Side-chain replacements in a minibinder against a cyanobacterial response regulator

The target was a response regulator with a CheY-like receiver domain and a winged-helix DNA-binding domain, from Cyanobacteriota.

Target sequence, which may cover only one domain: MGQALIVDDSATERAILVNYLQEIGIDILIATSGEEALEKIANTHPDLILLDVVLPGRSGFEICRELKGSQITNKIPIILCSNKGTDMDKFWGKKQGADAYIPKPINQEELLQAVQSLI

Starting binder sequence: GRLRREEREERLRAADKLFEAEEDRVYARYKAARDRFEEMLRQNSSPEERRRIQRRREEVAARLKRMLYAIGARRREFAAAQ

Predicted starting complex, target first:
């Protein structure tokens, strides 16, 4: 049984992701900011991170770059989620080290395929 | 020995910061342009004009993406020369 951290400041988006992930039986932790996410990652070392690009303070791109730049956390898979789904936004996310990039609105099949390929 | 390796590592770290700053500026330009084009599309219902706006958006994105690739190539060349 794996553990996923969802980082999103929208209660609606968090509920959607929780509902979709229930099918795979993964334990879910929540963070609503980049700072909260970093604290929980340090304390729990989740098996997967679902990271919204738009967050209060630092963006999901910046958080992703930081996590992938640390030997402690660089192996944790990161899925970026974003209202911005252009090829350039996806390219930028990959350049920051993201393992997958899923545009909103989140498609459940696409999400579960990404999660299953990464855990 | 150690001093030469430390000096090379310092040069690599300093250059990485400069390359990252350059890449961040290019992405910021892209983000601003994308937001402007999205606003133009919201304000315009003409199919012909919408197609023109979309083509211009694609052209800008392609140019900025090529700039990011070029920066990445220069970064790798710099690292290989150290």

All structures and effects on binding described here were computed, and none was measured.

Step 1. The replacement p.Lys31Arg, in binder helix 1, ranked higher than the starting design and was carried forward. Neither lysine nor arginine made a lasting contact with the target, so the contacts did not explain the gain.

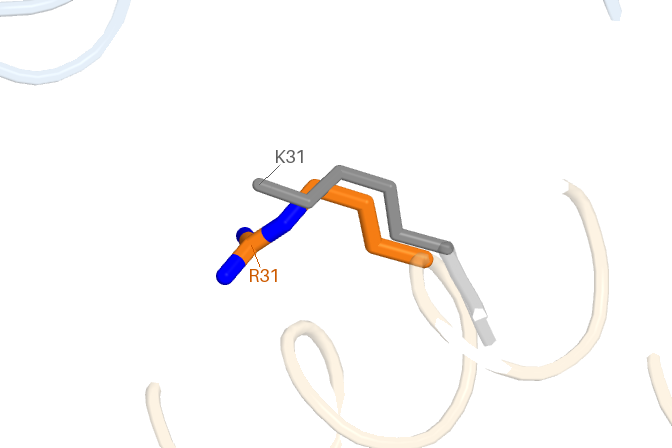
Close-up of p.Lys31Arg, old side chain gray and new orange, with no target residue (blue in other close-ups) near enough to draw. Each close-up shows one of several predicted models, with close polar atoms joined by dashes; the text goes by what most predictions agree on, which may be fewer bonds.

Step 2. Together, p.Glu23Tyr + p.Leu64Met + p.Lys65Leu left predicted binding about the same and were not kept. In helix 1, Tyr23 still lay against target Trp92 and Lys95, while binder Glu20 took over the salt bridge to Lys95, perhaps compensating. In helix 2, Met64 pressed more closely on target Met88 and Leu65 preserved the lysine's packing, but binder Leu68 lost target Trp92.

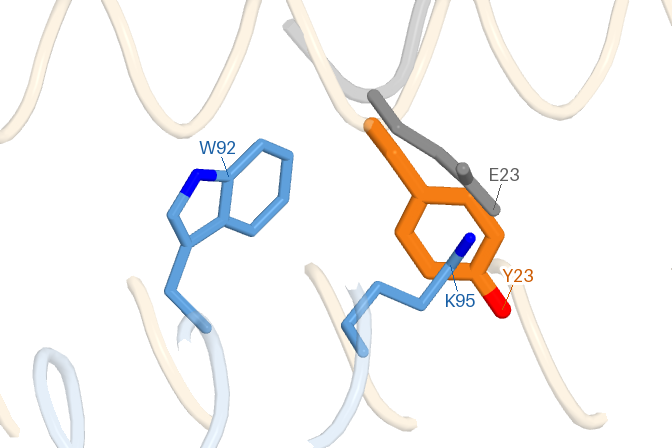
The p.Glu23Tyr replacement beside target Trp92 and Lys95.

Step 3. The combination p.Glu23Tyr + p.Tyr27Trp + p.Tyr30Trp, all in helix 1, ranked far lower and was discarded. Binder Tyr27 and Tyr30 had formed hydrogen bonds to target Asp89 and Thr86, respectively. Two bulkier rings may have crowded this patch, but the variant could not be placed reliably on the target.

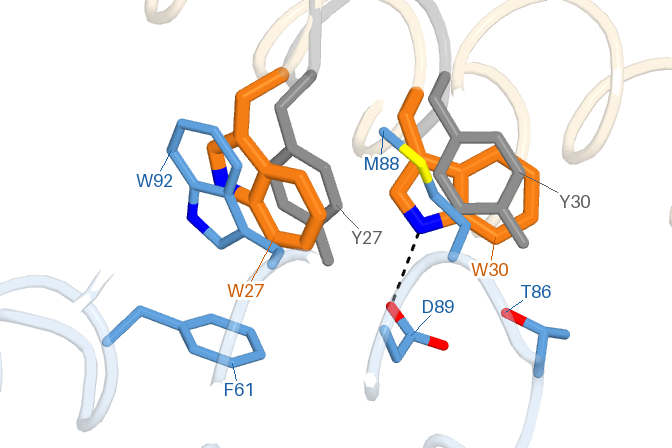
Replacements p.Tyr27Trp + p.Tyr30Trp with target Phe61, Thr86, Met88, Asp89 and Trp92.

Step 4. With p.Leu64Ala in helix 2, predicted binding was much stronger, giving a new best design so far. Leucine had only grazed target Met88, whereas alanine packed against it. Binder Tyr27 also reached Met88, and binder Tyr30 gained packing and a hydrogen bond with target Asp89, suggesting that both helices had settled closer.

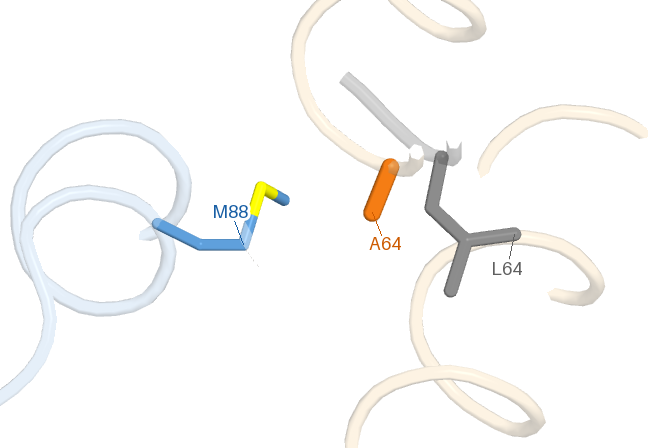
The p.Leu64Ala replacement next to target Met88.

Step 5. The set p.Asp24Pro + p.Tyr27Phe + p.Ala61Val was computed to be highly unfavorable and was dropped. No dependable model of the complex emerged. Proline could not retain the salt bridge from binder Asp24 to target Arg65 and may have distorted helix 1, while valine added bulk near target Thr86 and Met88.

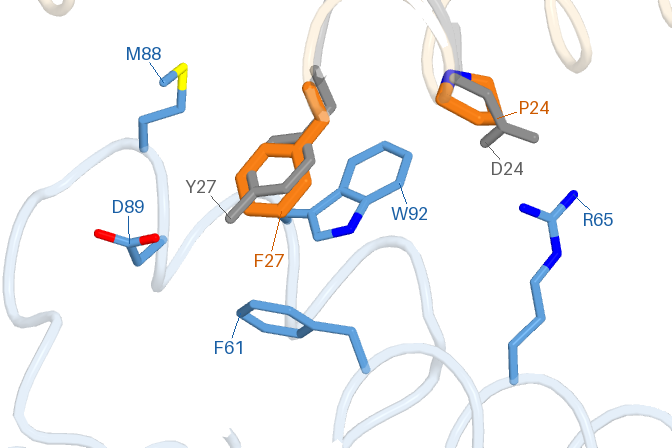
Replacements p.Asp24Pro + p.Tyr27Phe with target Phe61, Arg65, Met88, Asp89 and Trp92.

Step 6. On its own, p.Tyr27Leu made predicted binding much weaker, and tyrosine stayed. Leucine still touched target Phe61, Met88 and Trp92 but made no hydrogen bond to Asp89. The binder shifted, and its Glu23 and Asp24 lost their salt bridges. A flat ring may be needed to seat helix 1 against the target's aromatic residues.

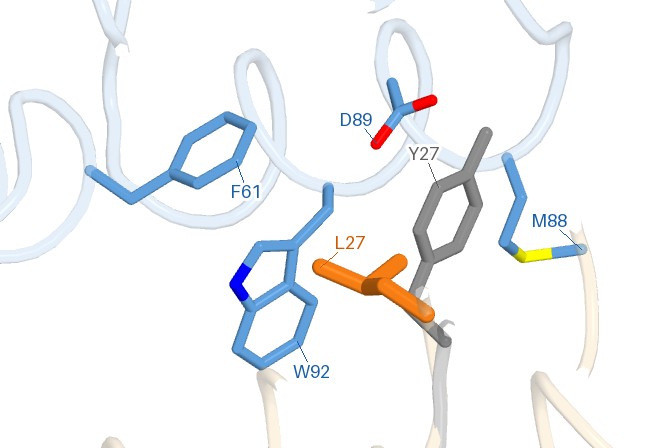
The p.Tyr27Leu replacement with target Phe61, Met88, Asp89 and Trp92, the old binder overlaid on the new pose.

Step 7. In helix 2, p.Arg57Ala ranked lower and was not retained. Arginine had rested against target Thr86, whereas alanine made no stable contact. The contacts that binder Tyr27 and Tyr30 had gained in step 4 also disappeared, so the long side chain probably helped brace the binder against this target loop.

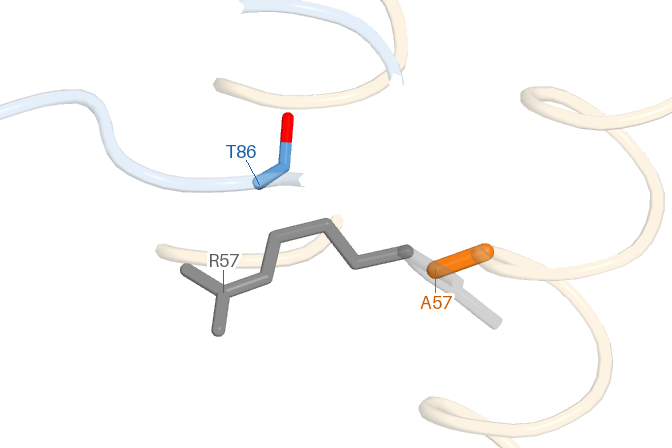
The p.Arg57Ala replacement near target Thr86.

Step 8. Introducing p.Glu20Asn + p.Glu23Asp + p.Tyr69Leu was computed to be neutral, and the best design so far stood. In helix 1, Asn20 gave up a salt bridge to target Arg65, apparently a dispensable one, while Asp23 maintained the bridge to target Lys95. In helix 2, Leu69 met target Phe91 as tyrosine had.

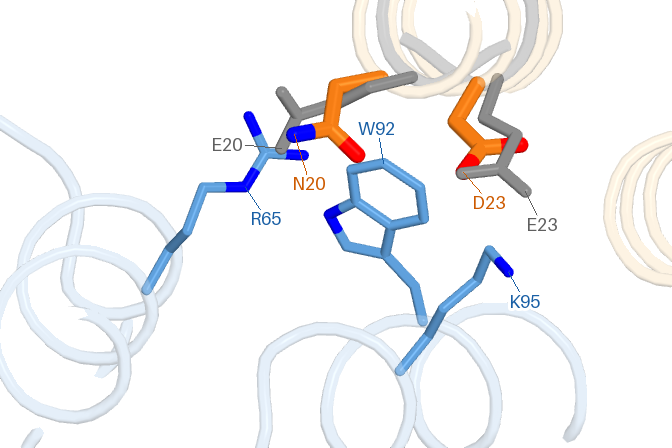
Replacements p.Glu20Asn + p.Glu23Asp with target Arg65, Trp92 and Lys95.

Step 9. The triple replacement p.Arg34Asp + p.Glu58Asp + p.Ala64Phe ranked higher, and all three were carried forward. In helix 1, Arg34 had paired with target Asp89 but sat near the positive target Lys84. Asp34 merely brushed target Thr86, and binder Arg31 now bridged to Asp89 and packed against Lys84, despite their like charges. In helix 2, position 58 remained out of contact, and Phe64 touched target Met88 only lightly. The extra tyrosine contacts from step 4 were lost. The rearranged charges may have outweighed that loss, but no single replacement could be credited.

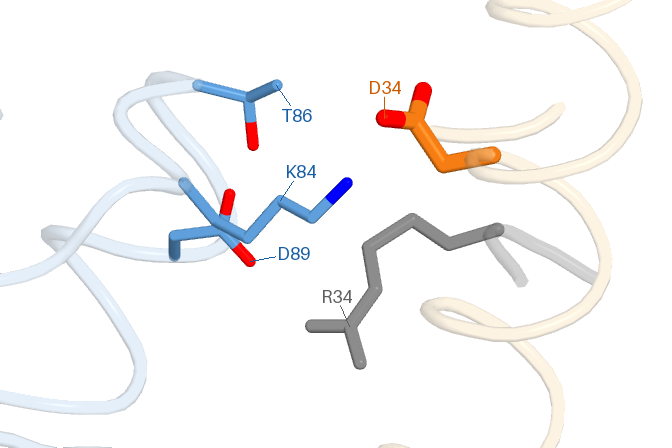
The p.Arg34Asp replacement with target Lys84, Thr86 and Asp89.

Step 10. Tested alone, p.Glu23Asp left the ranking essentially unchanged and was not adopted. The shorter acid stopped packing against target Lys95 but kept the salt bridge to it and the contact with target Trp92, which seemed sufficient.

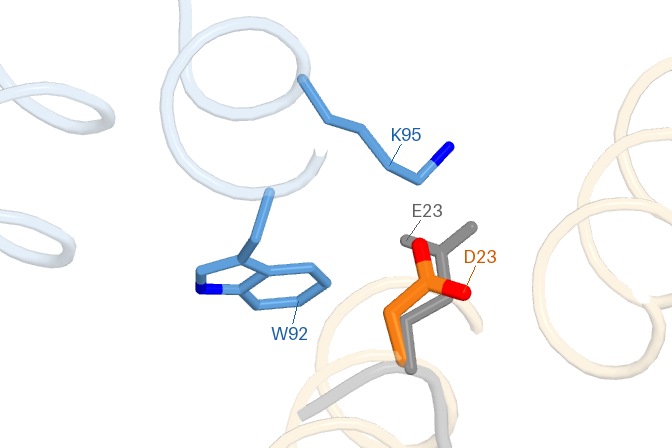
The p.Glu23Asp replacement beside target Trp92 and Lys95.

Step 11. After p.Ala61Phe in helix 2, predicted binding was far weaker, so alanine remained. Alanine had scarcely reached target Met88. Phenylalanine lay against both Asp87 and Met88 of the target, and Met88 gained contact with binder Tyr27 but lost binder Lys65. The ring probably took up more room than this site allowed.

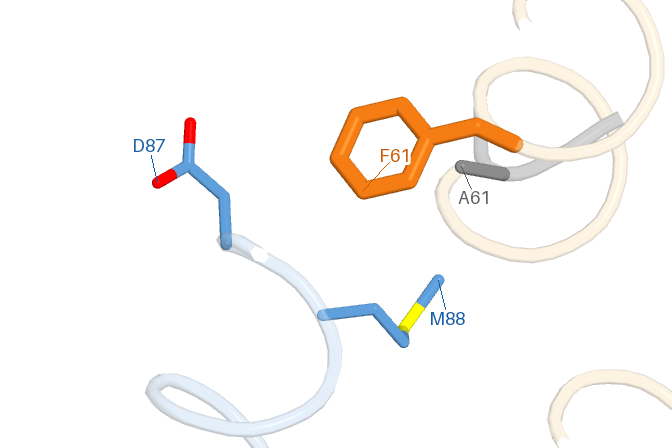
The p.Ala61Phe replacement with target Asp87 and Met88.

Step 12. The single replacement p.Tyr69Leu ranked level with the best design so far and was not kept. Both side chains packed against target Phe91, suggesting that this contact did not require an aromatic partner.

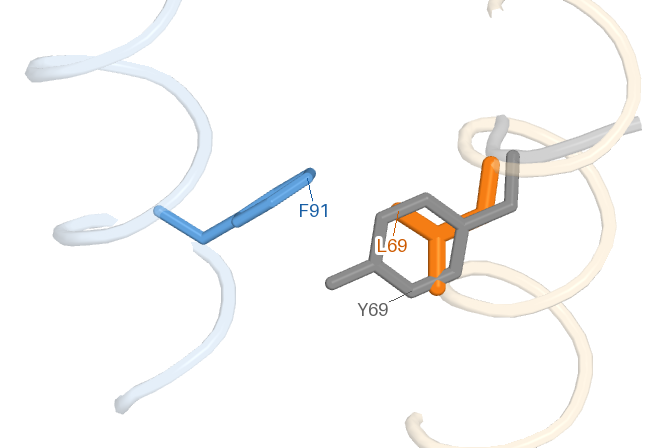
The p.Tyr69Leu replacement next to target Phe91.

Step 13. Combining p.Glu23Asp + p.Tyr30Trp + p.Arg75Gln was computed to be unfavorable, and the set was rejected. Binder Trp30 lay against target Met88 and Asp89 but lacked tyrosine's hydrogen bond to Thr86. It was the likeliest cause, since Asp23 alone had been neutral and position 75, in helix 2, made no persistent contact before or after.

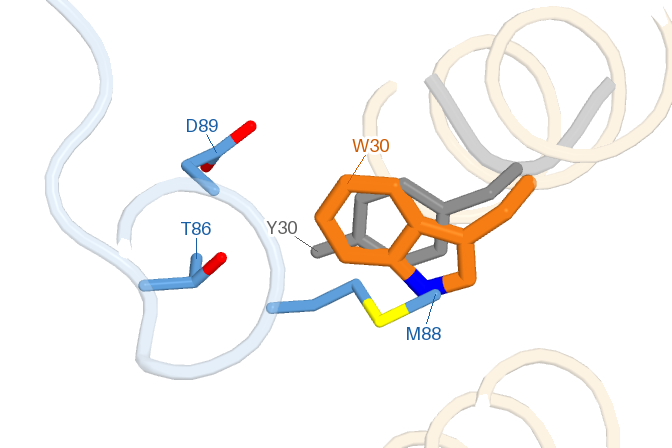
The p.Tyr30Trp replacement with target Thr86, Met88 and Asp89.

Step 14. In helix 1, p.Asp35Asn made little difference to predicted binding, and aspartate was retained. A salt bridge to target Lys84 became a hydrogen bond, so a neutral polar partner appeared adequate here.

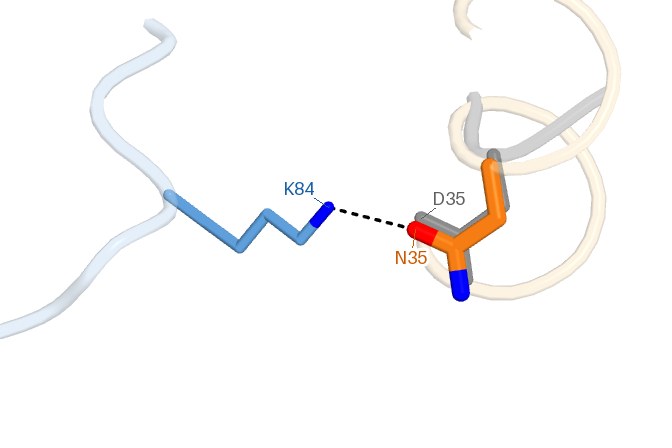
The p.Asp35Asn replacement near target Lys84.

Step 15. The p.Tyr30Glu variant ranked much lower and was set aside. Glutamate still touched target Met88, but it lost the hydrogen bond to Thr86 and brought a negative charge close to Asp89. Binder Arg31 also stopped packing against target Lys84. Repulsion probably compounded the loss of the tyrosine hydroxyl.

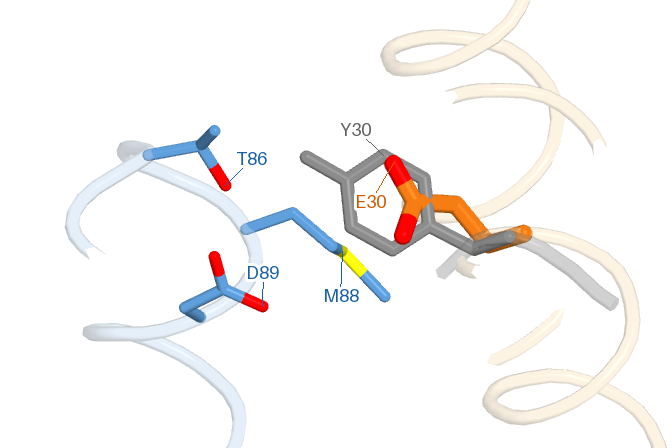
The p.Tyr30Glu replacement with target Thr86, Met88 and Asp89.

Step 16. By itself, p.Tyr27Phe was computed to be neutral and was not carried forward. The ring stayed against target Phe61 and Trp92, while the hydrogen bond to Asp89 vanished. Taken with step 6, this implied that the ring mattered more than its hydroxyl, and that the drop in step 5 probably involved the other replacements.

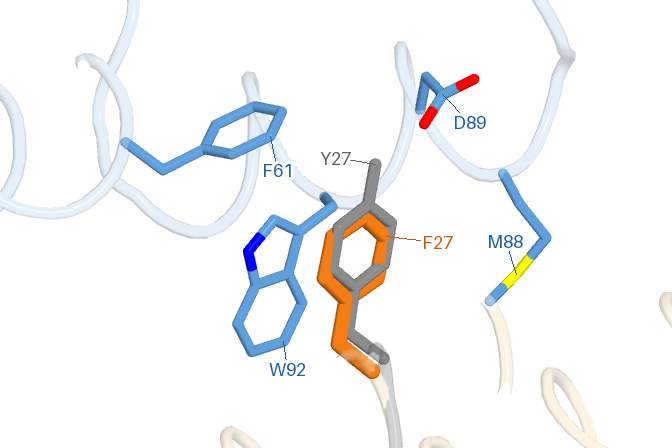
The p.Tyr27Phe replacement among target Phe61, Met88, Asp89 and Trp92.

Step 17. With p.Tyr69Met, the ranking hardly moved, and tyrosine stayed. Methionine did not hold tyrosine's contact with target Phe91, which suggested that this contact contributed little.

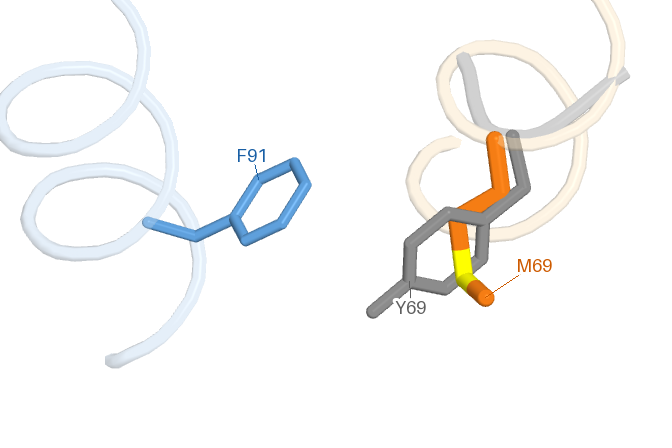
The p.Tyr69Met replacement and target Phe91.

Step 18. The replacement p.Tyr69Glu also left predicted binding about the same and was not adopted. Glutamate likewise lost target Phe91. Tolerance of even a charged side chain implied that binder position 69 was peripheral.

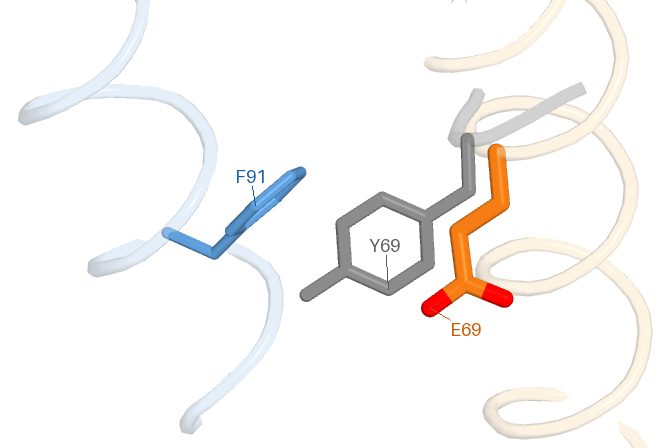
The p.Tyr69Glu replacement and target Phe91.

The best design overall came from step 9. It carried p.Lys31Arg + p.Arg34Asp + p.Glu58Asp + p.Leu64Phe relative to the start, ranked far higher, and had a confidently predicted interface.

Final binder sequence: GRLRREEREERLRAADKLFEAEEDRVYARYRAADDRFEEMLRQNSSPEERRRIQRRRDEVAARFKRMLYAIGARRREFAAAQ

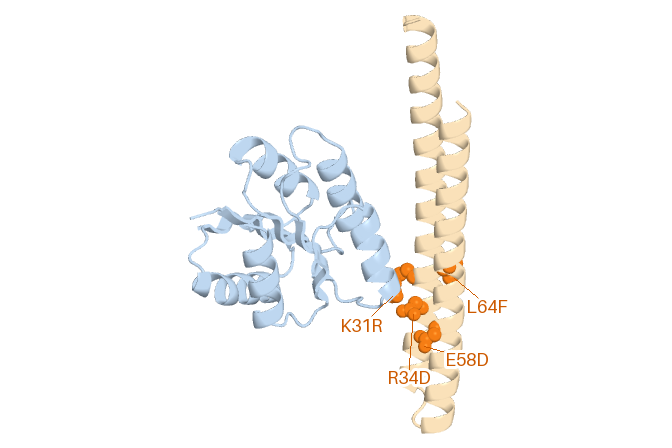
The whole final complex, target pale blue and binder pale orange, with side chains that differ from the start as orange spheres.

The predictions favored a binder that covered target Phe61, Met88, Phe91 and Trp92. On helix 1, this meant tyrosine or phenylalanine at position 27 and tyrosine at 30, hydrogen-bonded to target Thr86. On helix 2, Lys65 and Leu68 supplied nonpolar packing, with small Ala61 and long Arg57 preferred nearby. Position 64 followed no simple size rule: alanine far outranked leucine, yet the best design held phenylalanine, tested only in combination.

Around this core, the favored design paired binder Glu23 with target Lys95, Asp24 with target Arg65, Arg31 with target Asp89, and Asp35 and Glu38 with target Lys84. Binder positions 23, 35 and especially 69 tolerated change. The predictions argued against leucine at 27, glutamate at 30, alanine at 57 and a large ring at 61. Less certainly, because they appeared only in combinations, they also disfavored proline at 24 and tryptophan at 27 or 30.